Nanobody mutants against a bacterial protein kinase domain-containing protein

Target, a bacterial protein kinase domain-containing protein (possibly one domain of it): MAERYSNQLSYGANNLVIALSETEVAKIFRGDTRSDIGSEAEKLKVANRINELMVRFIRLDYDDEHSWDMLIMERLYPLDFRSLEISKRELLLDVFEDELRQLHQAGFVHRDVRQPSDQSGERYDNVFLTNQGLRLIDAGISALRVQVGDKLFGKYLEIEEREMAEFRTYFLNR

Starting nanobody, numbered sequentially along the chain: QVQLQESGGGLVQAGGSLRLSCAASGSISGLVFMGWYRQAPGKQREFVAISFGGYTKYAGSVKGRFTISRDNAKNTVYLQMNSLEPEDTAVYYCNVQDGLVDYWGQGTQVTVSA

In silico complex, binder last:
């Protein structure tokens, strides 16, 4: 039995996210976004080869009933980090920053750690605390050094280092 | 439920060493912090050391003298305490946090004499 869930990004964009089971979710690609699925899958695979920070890619699939192309990924279960003591939050951040820098070293940059401000007040919709620590989702605008070149990749790295520091301040003060 | 078995406390002269152990048994999920806190008479319980995912943190007052380590096969966390000072005298508590649920040991007394 497929479960459905959504968040603001899933309904506000071209890609709905639904639960397929207790362990899998599907990001839906159709219409104008159909050609993007392969690019996002490849970026996830690059990141998944390095560490577990990015949500794990499982497979590409197709839903005959709705004519959807689907990017199948692991289902994450967010925990509320605000009940954690500061020393534990600091340790989670140290792991997160180390893992993100490992991805950077391997030629992957996420580019969507800080969401644009909106009226809902959500600033970090792509970072979740889970039973496996802090995790990232949504490689839609992520970049690979081999595709964008060293100069542009370097610019993206500088921005993401700043956003990582801003996330630390946010995570420790909420 | 997680159950904690602490050992290794005692009386030691300043400059000496002790090693605390804490074995966790029961069902443990994925997000597991293991660490040590301490409480001196009349004071608040304070952070000493903690581990998660191969990373560690220490309170400033013990950094360089204390070492936390973890045996994942035995679900056991250790605190090696070197160069002990009278100010280290406290009840030391093992803490295991599994997800958002904290478990605490009974505490073990460490007394450092001048």
């Amino acid at each position: 039995m497929a479960e459905r869930y959504s968040n603001q990004l899933s309904y506000g964009a071209n890609n709905l996210v639904i639960a397929l089971s207790e362990t899998e979710v599907a990001k839906i690609f159709r219409g104008d976004t159909r050609s993007d699925i392969g690019s996002e899958a490849e970026k996830l695979k690059v990141a998944n080869r390095i560490n577990e920070l990015m949500v794990r890619f499982i497979r590409l699939d197709y839903d005959d009933e709705h004519s959807w192309d689907m990017l199948i990924m692991e289902r994450l279960y967010p925990l509320d980090f605000r009940s954690l003591e500061i020393s534990k939050r600091e340790l989670l951040l140290d792991v997160f920053e180390d893992e993100l820098r490992q991805l950077h070293q391997a030629g992957f940059v996420h580019r969507d750690v800080r969401q644009p401000s909106d009226q809902s007040g959500e600033r970090y919709d792509n970072v979740f605390l889970t039973n496996q620590g802090l995790r990232l989702i949504d490689a839609g605008i992520s970049a690979l050094r081999v595709q964008v070149g060293d100069k542009l990749f370097g610019k993206y790295l500088e921005i993401e280092e700043r956003e990582m520091a801003e996330f630390r301040t946010y995570f420790l003060n909420r | 439920q997680v159950q904690l078995q602490e050992s290794g406390g005692g009386l030691v002269q300043a400059g000496g060493s002790l090693r605390l152990s804490c074995a966790a048994s029961g069902s443990i999920s994925g997000l597991v912090f293991m660490g040590w806190y301490r409480q001196a008479p009349g004071k608040q319980r304070e952070f000493v050391a903690i581990s998660f995912g191969g990373y560690t943190k220490y309170a400033g007052s013990v950094k360089g003298r204390f070492t936390i380590s973890r045996d994942n096969a035995k679900n056991t966390v250790y605190l090696q305490m070197n160069s002990l000072e009278p100010e280290d005298t406290a009840v030391y508590y093992c803490n295991v946090q599994d997800g958002l649920v904290d478990y605490w040991g009974q505490g073990t007394q460490v007394t450092v004499s001048a």

All structures and changes in binding described here were computed, and none was measured.

The first mutant, L31I, ranked level with the starting nanobody, which remained the template. In CDR1, Leu31 lay against the target's Asn131 and made a backbone-to-backbone hydrogen bond with it. Isoleucine kept both interactions and also reached the target's Leu129, Thr130 and Gly133, but the wider contact brought no predicted benefit.

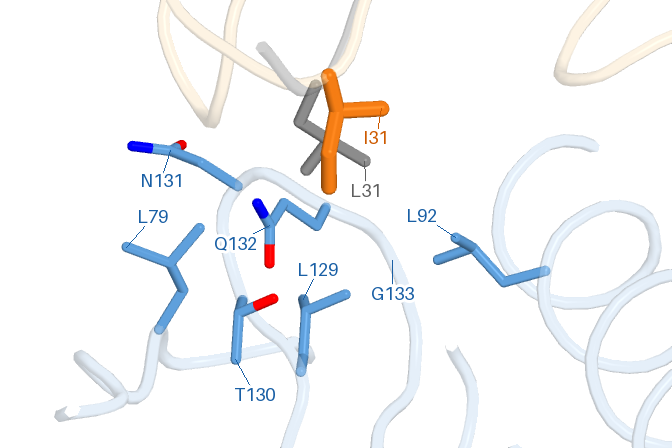
L31I near the target's Leu129 to Gly133, with the old side chain in gray, the new one in orange and target residues in blue. Here and below, any dashes link polar atoms that lie close in one sampled model; the description keeps to bonds found in a majority of the models.

D102T made no appreciable difference to the ranking and was not kept. Asp102 in CDR3 formed a salt bridge with the target's Lys88, whereas threonine had no lasting contact. The nanobody's Lys57 gained a salt bridge to the target's Glu90, so either that compensated or the original bridge was worth little.

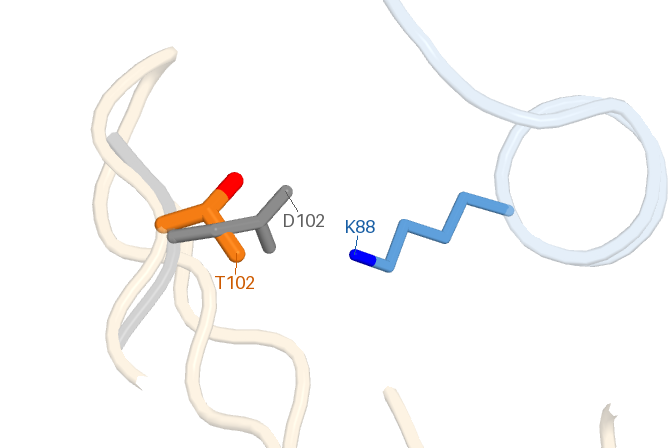
D102T beside the target's Lys88.

With F52L+K57L, the nanobody was more likely to bind, by the model, and this mutant became the template. In CDR2, Phe52 had covered the target's Leu91, Leu92 and Val95, and leucine kept only Leu91 and Leu92. Leu57 gave up lysine's contact with Leu91 and its salt bridge to the target's Asp94, resting instead against Ser87 and Glu90. The nanobody's Ile50 also reached Ser87. Compact nonpolar side chains may have fitted this helix better, though neither mutation was tested alone.

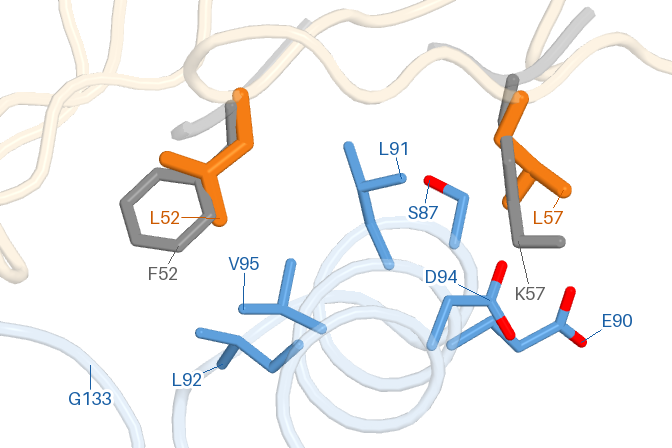
F52L+K57L along the target's Ser87, Glu90, Leu91, Leu92, Asp94 and Val95.

L31Q+Q97S produced a large predicted loss and was discarded. Gln31 kept the backbone bond to the target's Asn131, but lay against Gln132 where leucine had touched Leu92 and Asn131. In CDR3, the short Ser97 still met the target's Lys88 but lacked glutamine's hydrogen bond to it. The nanobody's Leu100 also lost the target's Leu84. Both polar and nonpolar contacts had gone, and the loss could not be assigned to one mutation.

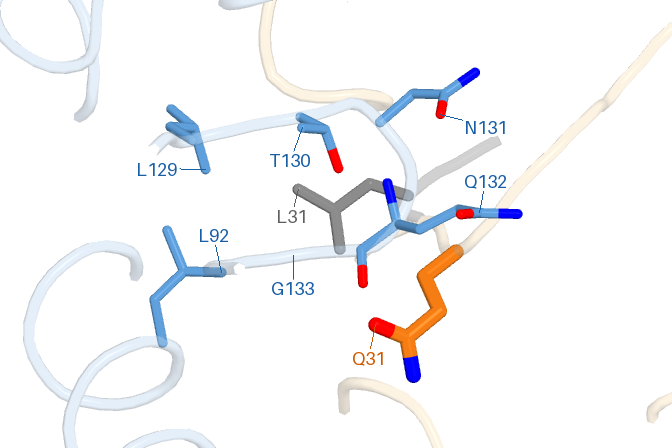
L31Q, from the L31Q+Q97S mutant, near the target's Leu92, Asn131 and Gln132.

L100Y ranked lower, leaving the template unchanged. Leu100 in CDR3 sat against the target's Leu79 and Leu84. Tyrosine kept Leu79 and hydrogen-bonded to the backbone of Asp80, but lost Leu84. The nonpolar contact was probably worth more than the new hydrogen bond, which has to compete with water.

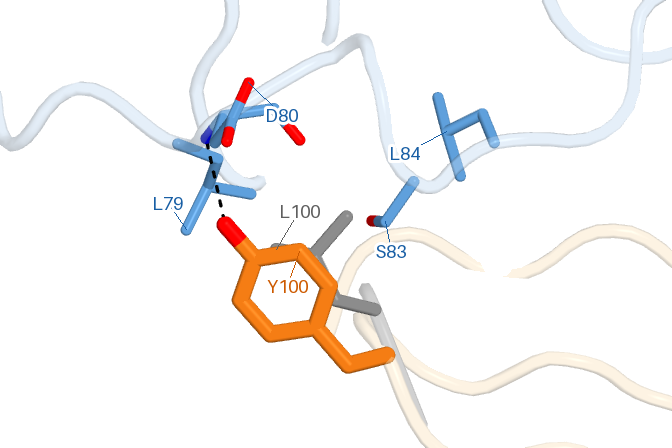
L100Y among the target's Leu79, Asp80, Ser83 and Leu84.

Y55Q was less likely to bind, by the model, and was dropped. Tyr55 in CDR2 lay over the target's Leu91, Val95 and Asp98, with a hydrogen bond to Asp98. Glutamine retained Leu91 and Val95 but lost Asp98 altogether. A polar amide left against nonpolar side chains may have been a poor match.

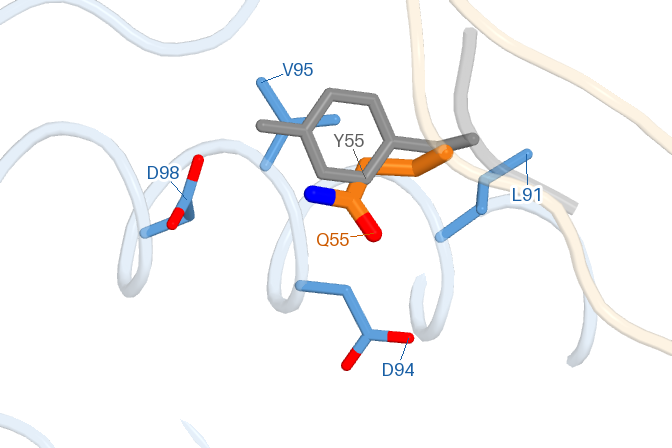
Y55Q facing the target's Leu91, Asp94, Val95 and Asp98.

For F33E the predicted loss was large, and the template stood. Phe33 in CDR1 had rested against the target's Lys88, Leu91 and Leu92, but the mutant could not be placed on the target with any certainty. Although glutamate can pair with lysine, here it probably put a charge against leucines that needed a nonpolar cover.

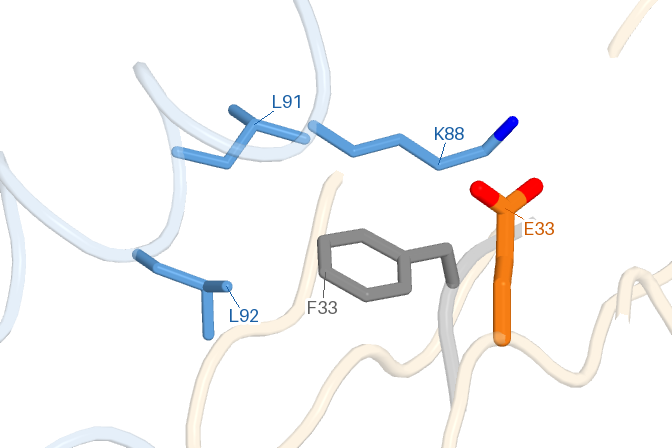
F33E with the target's Lys88, Leu91 and Leu92.

I50F+N95Y ranked far lower and was also set aside. Ile50 in CDR2 had fitted against the target's Ser87, Lys88 and Leu91, while Asn95 in CDR3 hydrogen-bonded to Lys88. No reliable binding arrangement emerged for the mutant. The added aromatic rings may have crowded the space around Lys88, but either mutation could have been responsible.

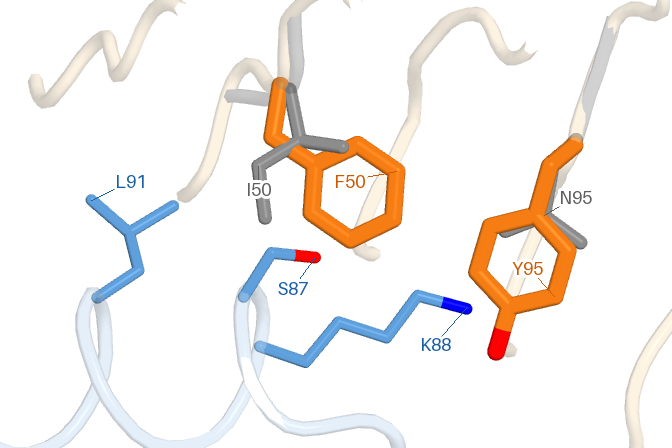
I50F+N95Y laid onto the template's pose, near the target's Ser87, Lys88 and Leu91.

Q97D+L100I gave a predicted loss and was not carried forward. Asp97 replaced glutamine's hydrogen bond to the target's Lys88 with a salt bridge. Ile100 kept the target's Leu79 but missed Leu84, as tyrosine had, and the nanobody's Ile50 lost the target's Ser87 and Leu91. The new charge pair apparently did not make up for the poorer fit.

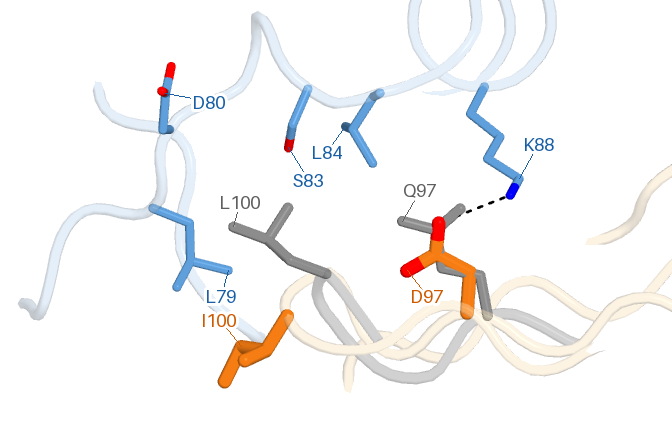
Q97D+L100I near the target's Leu79, Leu84 and Lys88.

G53R ranked higher and became the new template. Gly53 in CDR2 had made no consistent contact. Arginine formed a salt bridge with the target's Glu99 and a hydrogen bond to the backbone of Gln132. Its long, positively charged side chain seems to have extended the interface without displacing existing contacts.

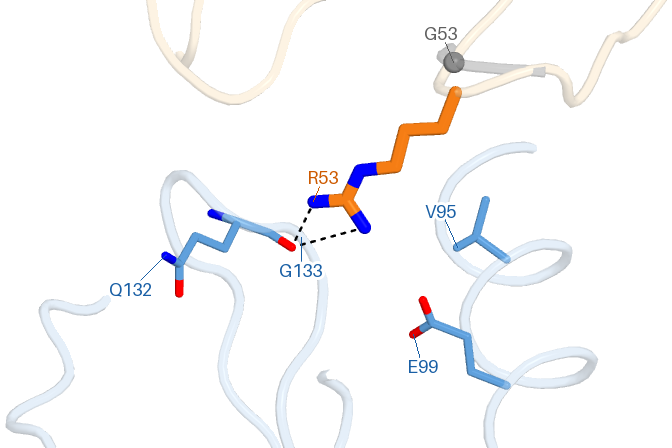
G53R with the target's Val95, Glu99, Gln132 and Gly133.

I28L+D98V brought a predicted gain and was adopted as the template. Neither position 28 in CDR1 nor position 98 in CDR3 engaged the target steadily before or after, and the nanobody's Leu31 lost its contact with the target's Leu92. The contacts did not explain the gain. An effect on loop shape or net charge was possible.

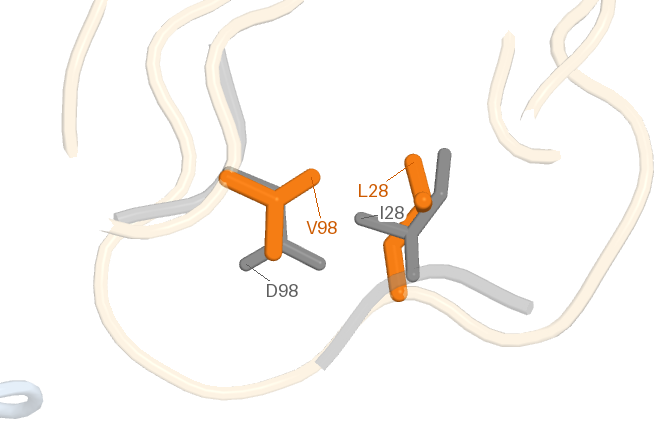
I28L+D98V, with no target residue close enough to be drawn.

T56I left the ranking essentially where it was and was not retained. Threonine and isoleucine at this CDR2 position both only grazed the target's Leu91, so the more hydrophobic side chain presumably had little surface to bury.

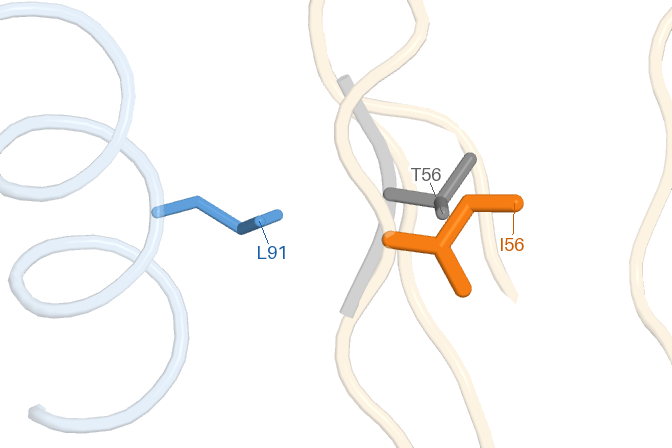
T56I near the target's Leu91.

I50T also ranked about even with the template, which was kept. The smaller threonine held on to the target's Leu91 but lost isoleucine's contacts with Ser87 and Lys88, while the nanobody's Leu57 regained an earlier contact with the target's Glu90. Position 50 appeared to tolerate a smaller side chain with the same branching near the backbone.

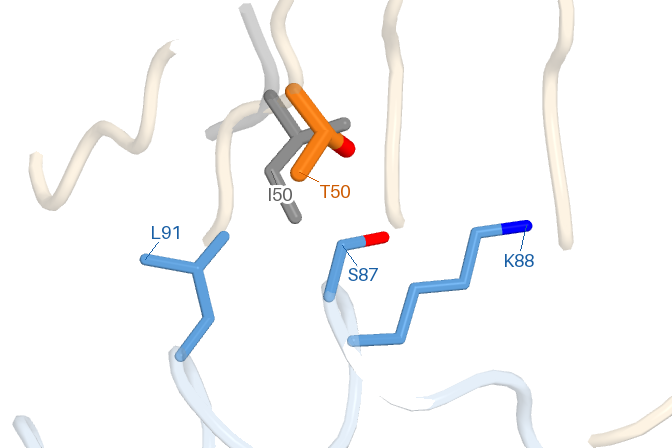
I50T against the target's Ser87, Lys88 and Leu91.

By the model, G30E was less likely to bind, and it was rejected. Gly30 in CDR1 only brushed the target's Asn131, whereas glutamate lay against it without forming a salt bridge or hydrogen bond. The added contact did not account for the loss. An unpaired charge, or the loss of glycine's backbone freedom, may have been the cost.

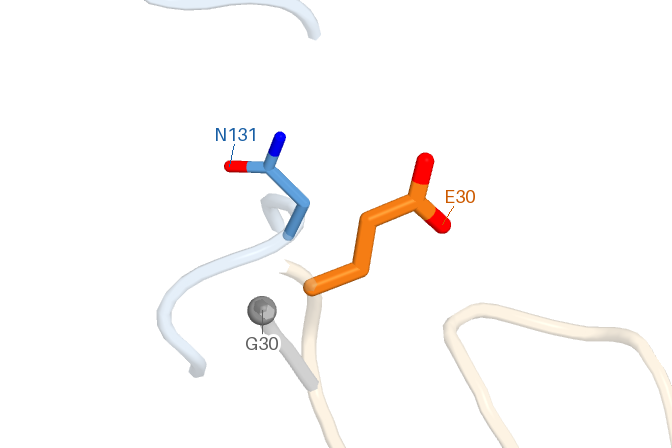
G30E next to the target's Asn131.

F33K+L52W showed a large predicted loss and went no further. In the template, Phe33 met the target's Lys88 and Leu92, and Leu52 met Leu91 and Leu92. The mutant's position on the target was too uncertain to assign contacts. As with F33E, a charge had replaced the ring, this time beside a like charge on Lys88, although the bulk of Trp52 may also have contributed.

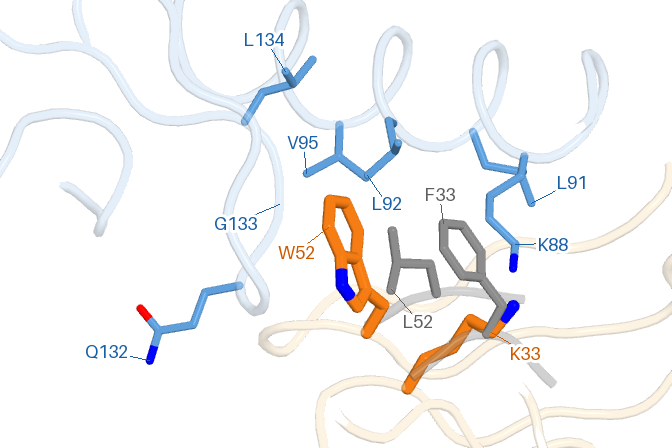
F33K+L52W with the target's Lys88, Leu91, Leu92 and Val95.

Y55A gave neither a predicted gain nor a loss, so tyrosine stayed. Alanine gave up the hydrogen bond to the target's Asp98 and only skimmed Leu91 and Val95. That bond was thus dispensable in this template, which suggested that Y55Q had suffered more from adding glutamine than from removing tyrosine. The templates differed, however, so the comparison was not exact.

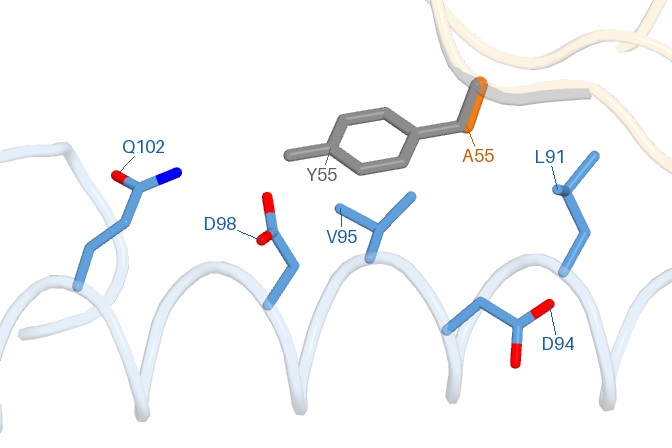
Y55A near the target's Leu91, Val95 and Asp98.

I50R ranked far below the template and was discarded. Arginine kept isoleucine's contacts with the target's Lys88 and Leu91, formed a salt bridge with Glu85 and hydrogen-bonded to Ser87, but brought its positive charge close to Lys88. The nanobody's Asn95 lost its hydrogen bond to Lys88, and framework Tyr37 no longer lay snugly against Glu85. Repulsion and crowding probably outweighed the new bonds, along with contacts gained by the nanobody's Leu31, Leu52 and Tyr55.

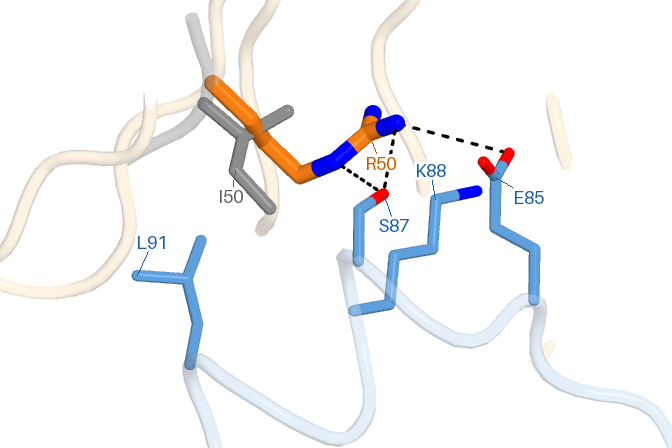
I50R among the target's Glu85, Ser87, Lys88 and Leu91.

N95D+Q97Y ranked much the same as the template and did not replace it. Asp95 exchanged asparagine's hydrogen bond to the target's Lys88 for a salt bridge, but sat near the like charge of Glu85. Tyr97 stayed against Lys88 without glutamine's hydrogen bond and took over the target's Leu84 from the nanobody's Leu100. The nanobody's Leu31 added a backbone hydrogen bond to the target's Asn131. These exchanges may have roughly cancelled.

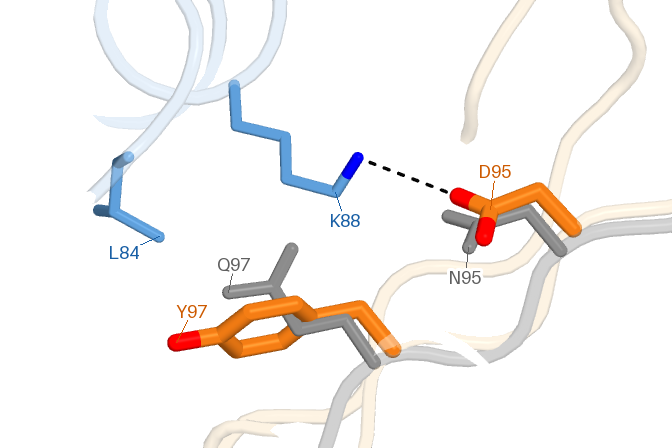
N95D+Q97Y beside the target's Leu84 and Lys88.

The best design overall was the last template, I28L+F52L+G53R+K57L+D98V. It ranked far higher than the starting nanobody, and its interface was predicted with confidence.

Final nanobody: QVQLQESGGGLVQAGGSLRLSCAASGSLSGLVFMGWYRQAPGKQREFVAISLRGYTLYAGSVKGRFTISRDNAKNTVYLQMNSLEPEDTAVYYCNVQVGLVDYWGQGTQVTVSA

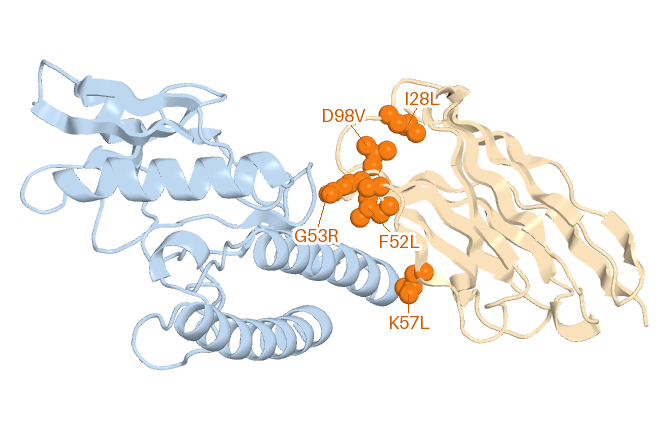
The final complex, with the target in pale blue, the nanobody in pale orange and the side chains that differ from the start as orange spheres.

The predictions favored a nonpolar cover over the target's helical stretch from Ser87 to Leu92, supplied by the nanobody's Phe33, Phe47, Ile50, Leu52 and Leu57. Phe33 looked especially important, and position 50 suited isoleucine or threonine. Leucine was preferred at position 100, where it reached the target's Leu79 and Leu84. Every mutant that left Leu84 uncovered ranked lower, while the one that covered it from position 97 held level.

Polar groups were favored around this core. The target's Lys88 was held by the nanobody's Asn95, Gln97 and Asp102, although Asp102 was replaceable and new salt bridges to Lys88 came with no overall gain. The nanobody's Tyr37 hydrogen-bonded to the target's Glu85, and leucine or isoleucine at position 31 supported the backbone bond to Asn131. Arginine at position 53, reaching the target's Glu99 and Gln132, was the only mutation to give a predicted gain by itself. Leu28 and Val98 were favored as a pair for reasons that remained unclear, and positions 55 and 56 accepted alanine and isoleucine respectively.

The predictions argued against a charge at nanobody position 33, arginine at 50, glutamate at 30, glutamine at 55 and tyrosine at 100. Larger aromatic residues at 50, 52 and 95 were also suspect, as was L31Q+Q97S, but these were only tested in pairs. In the model, a new salt bridge helped when it extended the interface at an unused position, and did not when it came at the expense of the existing fit.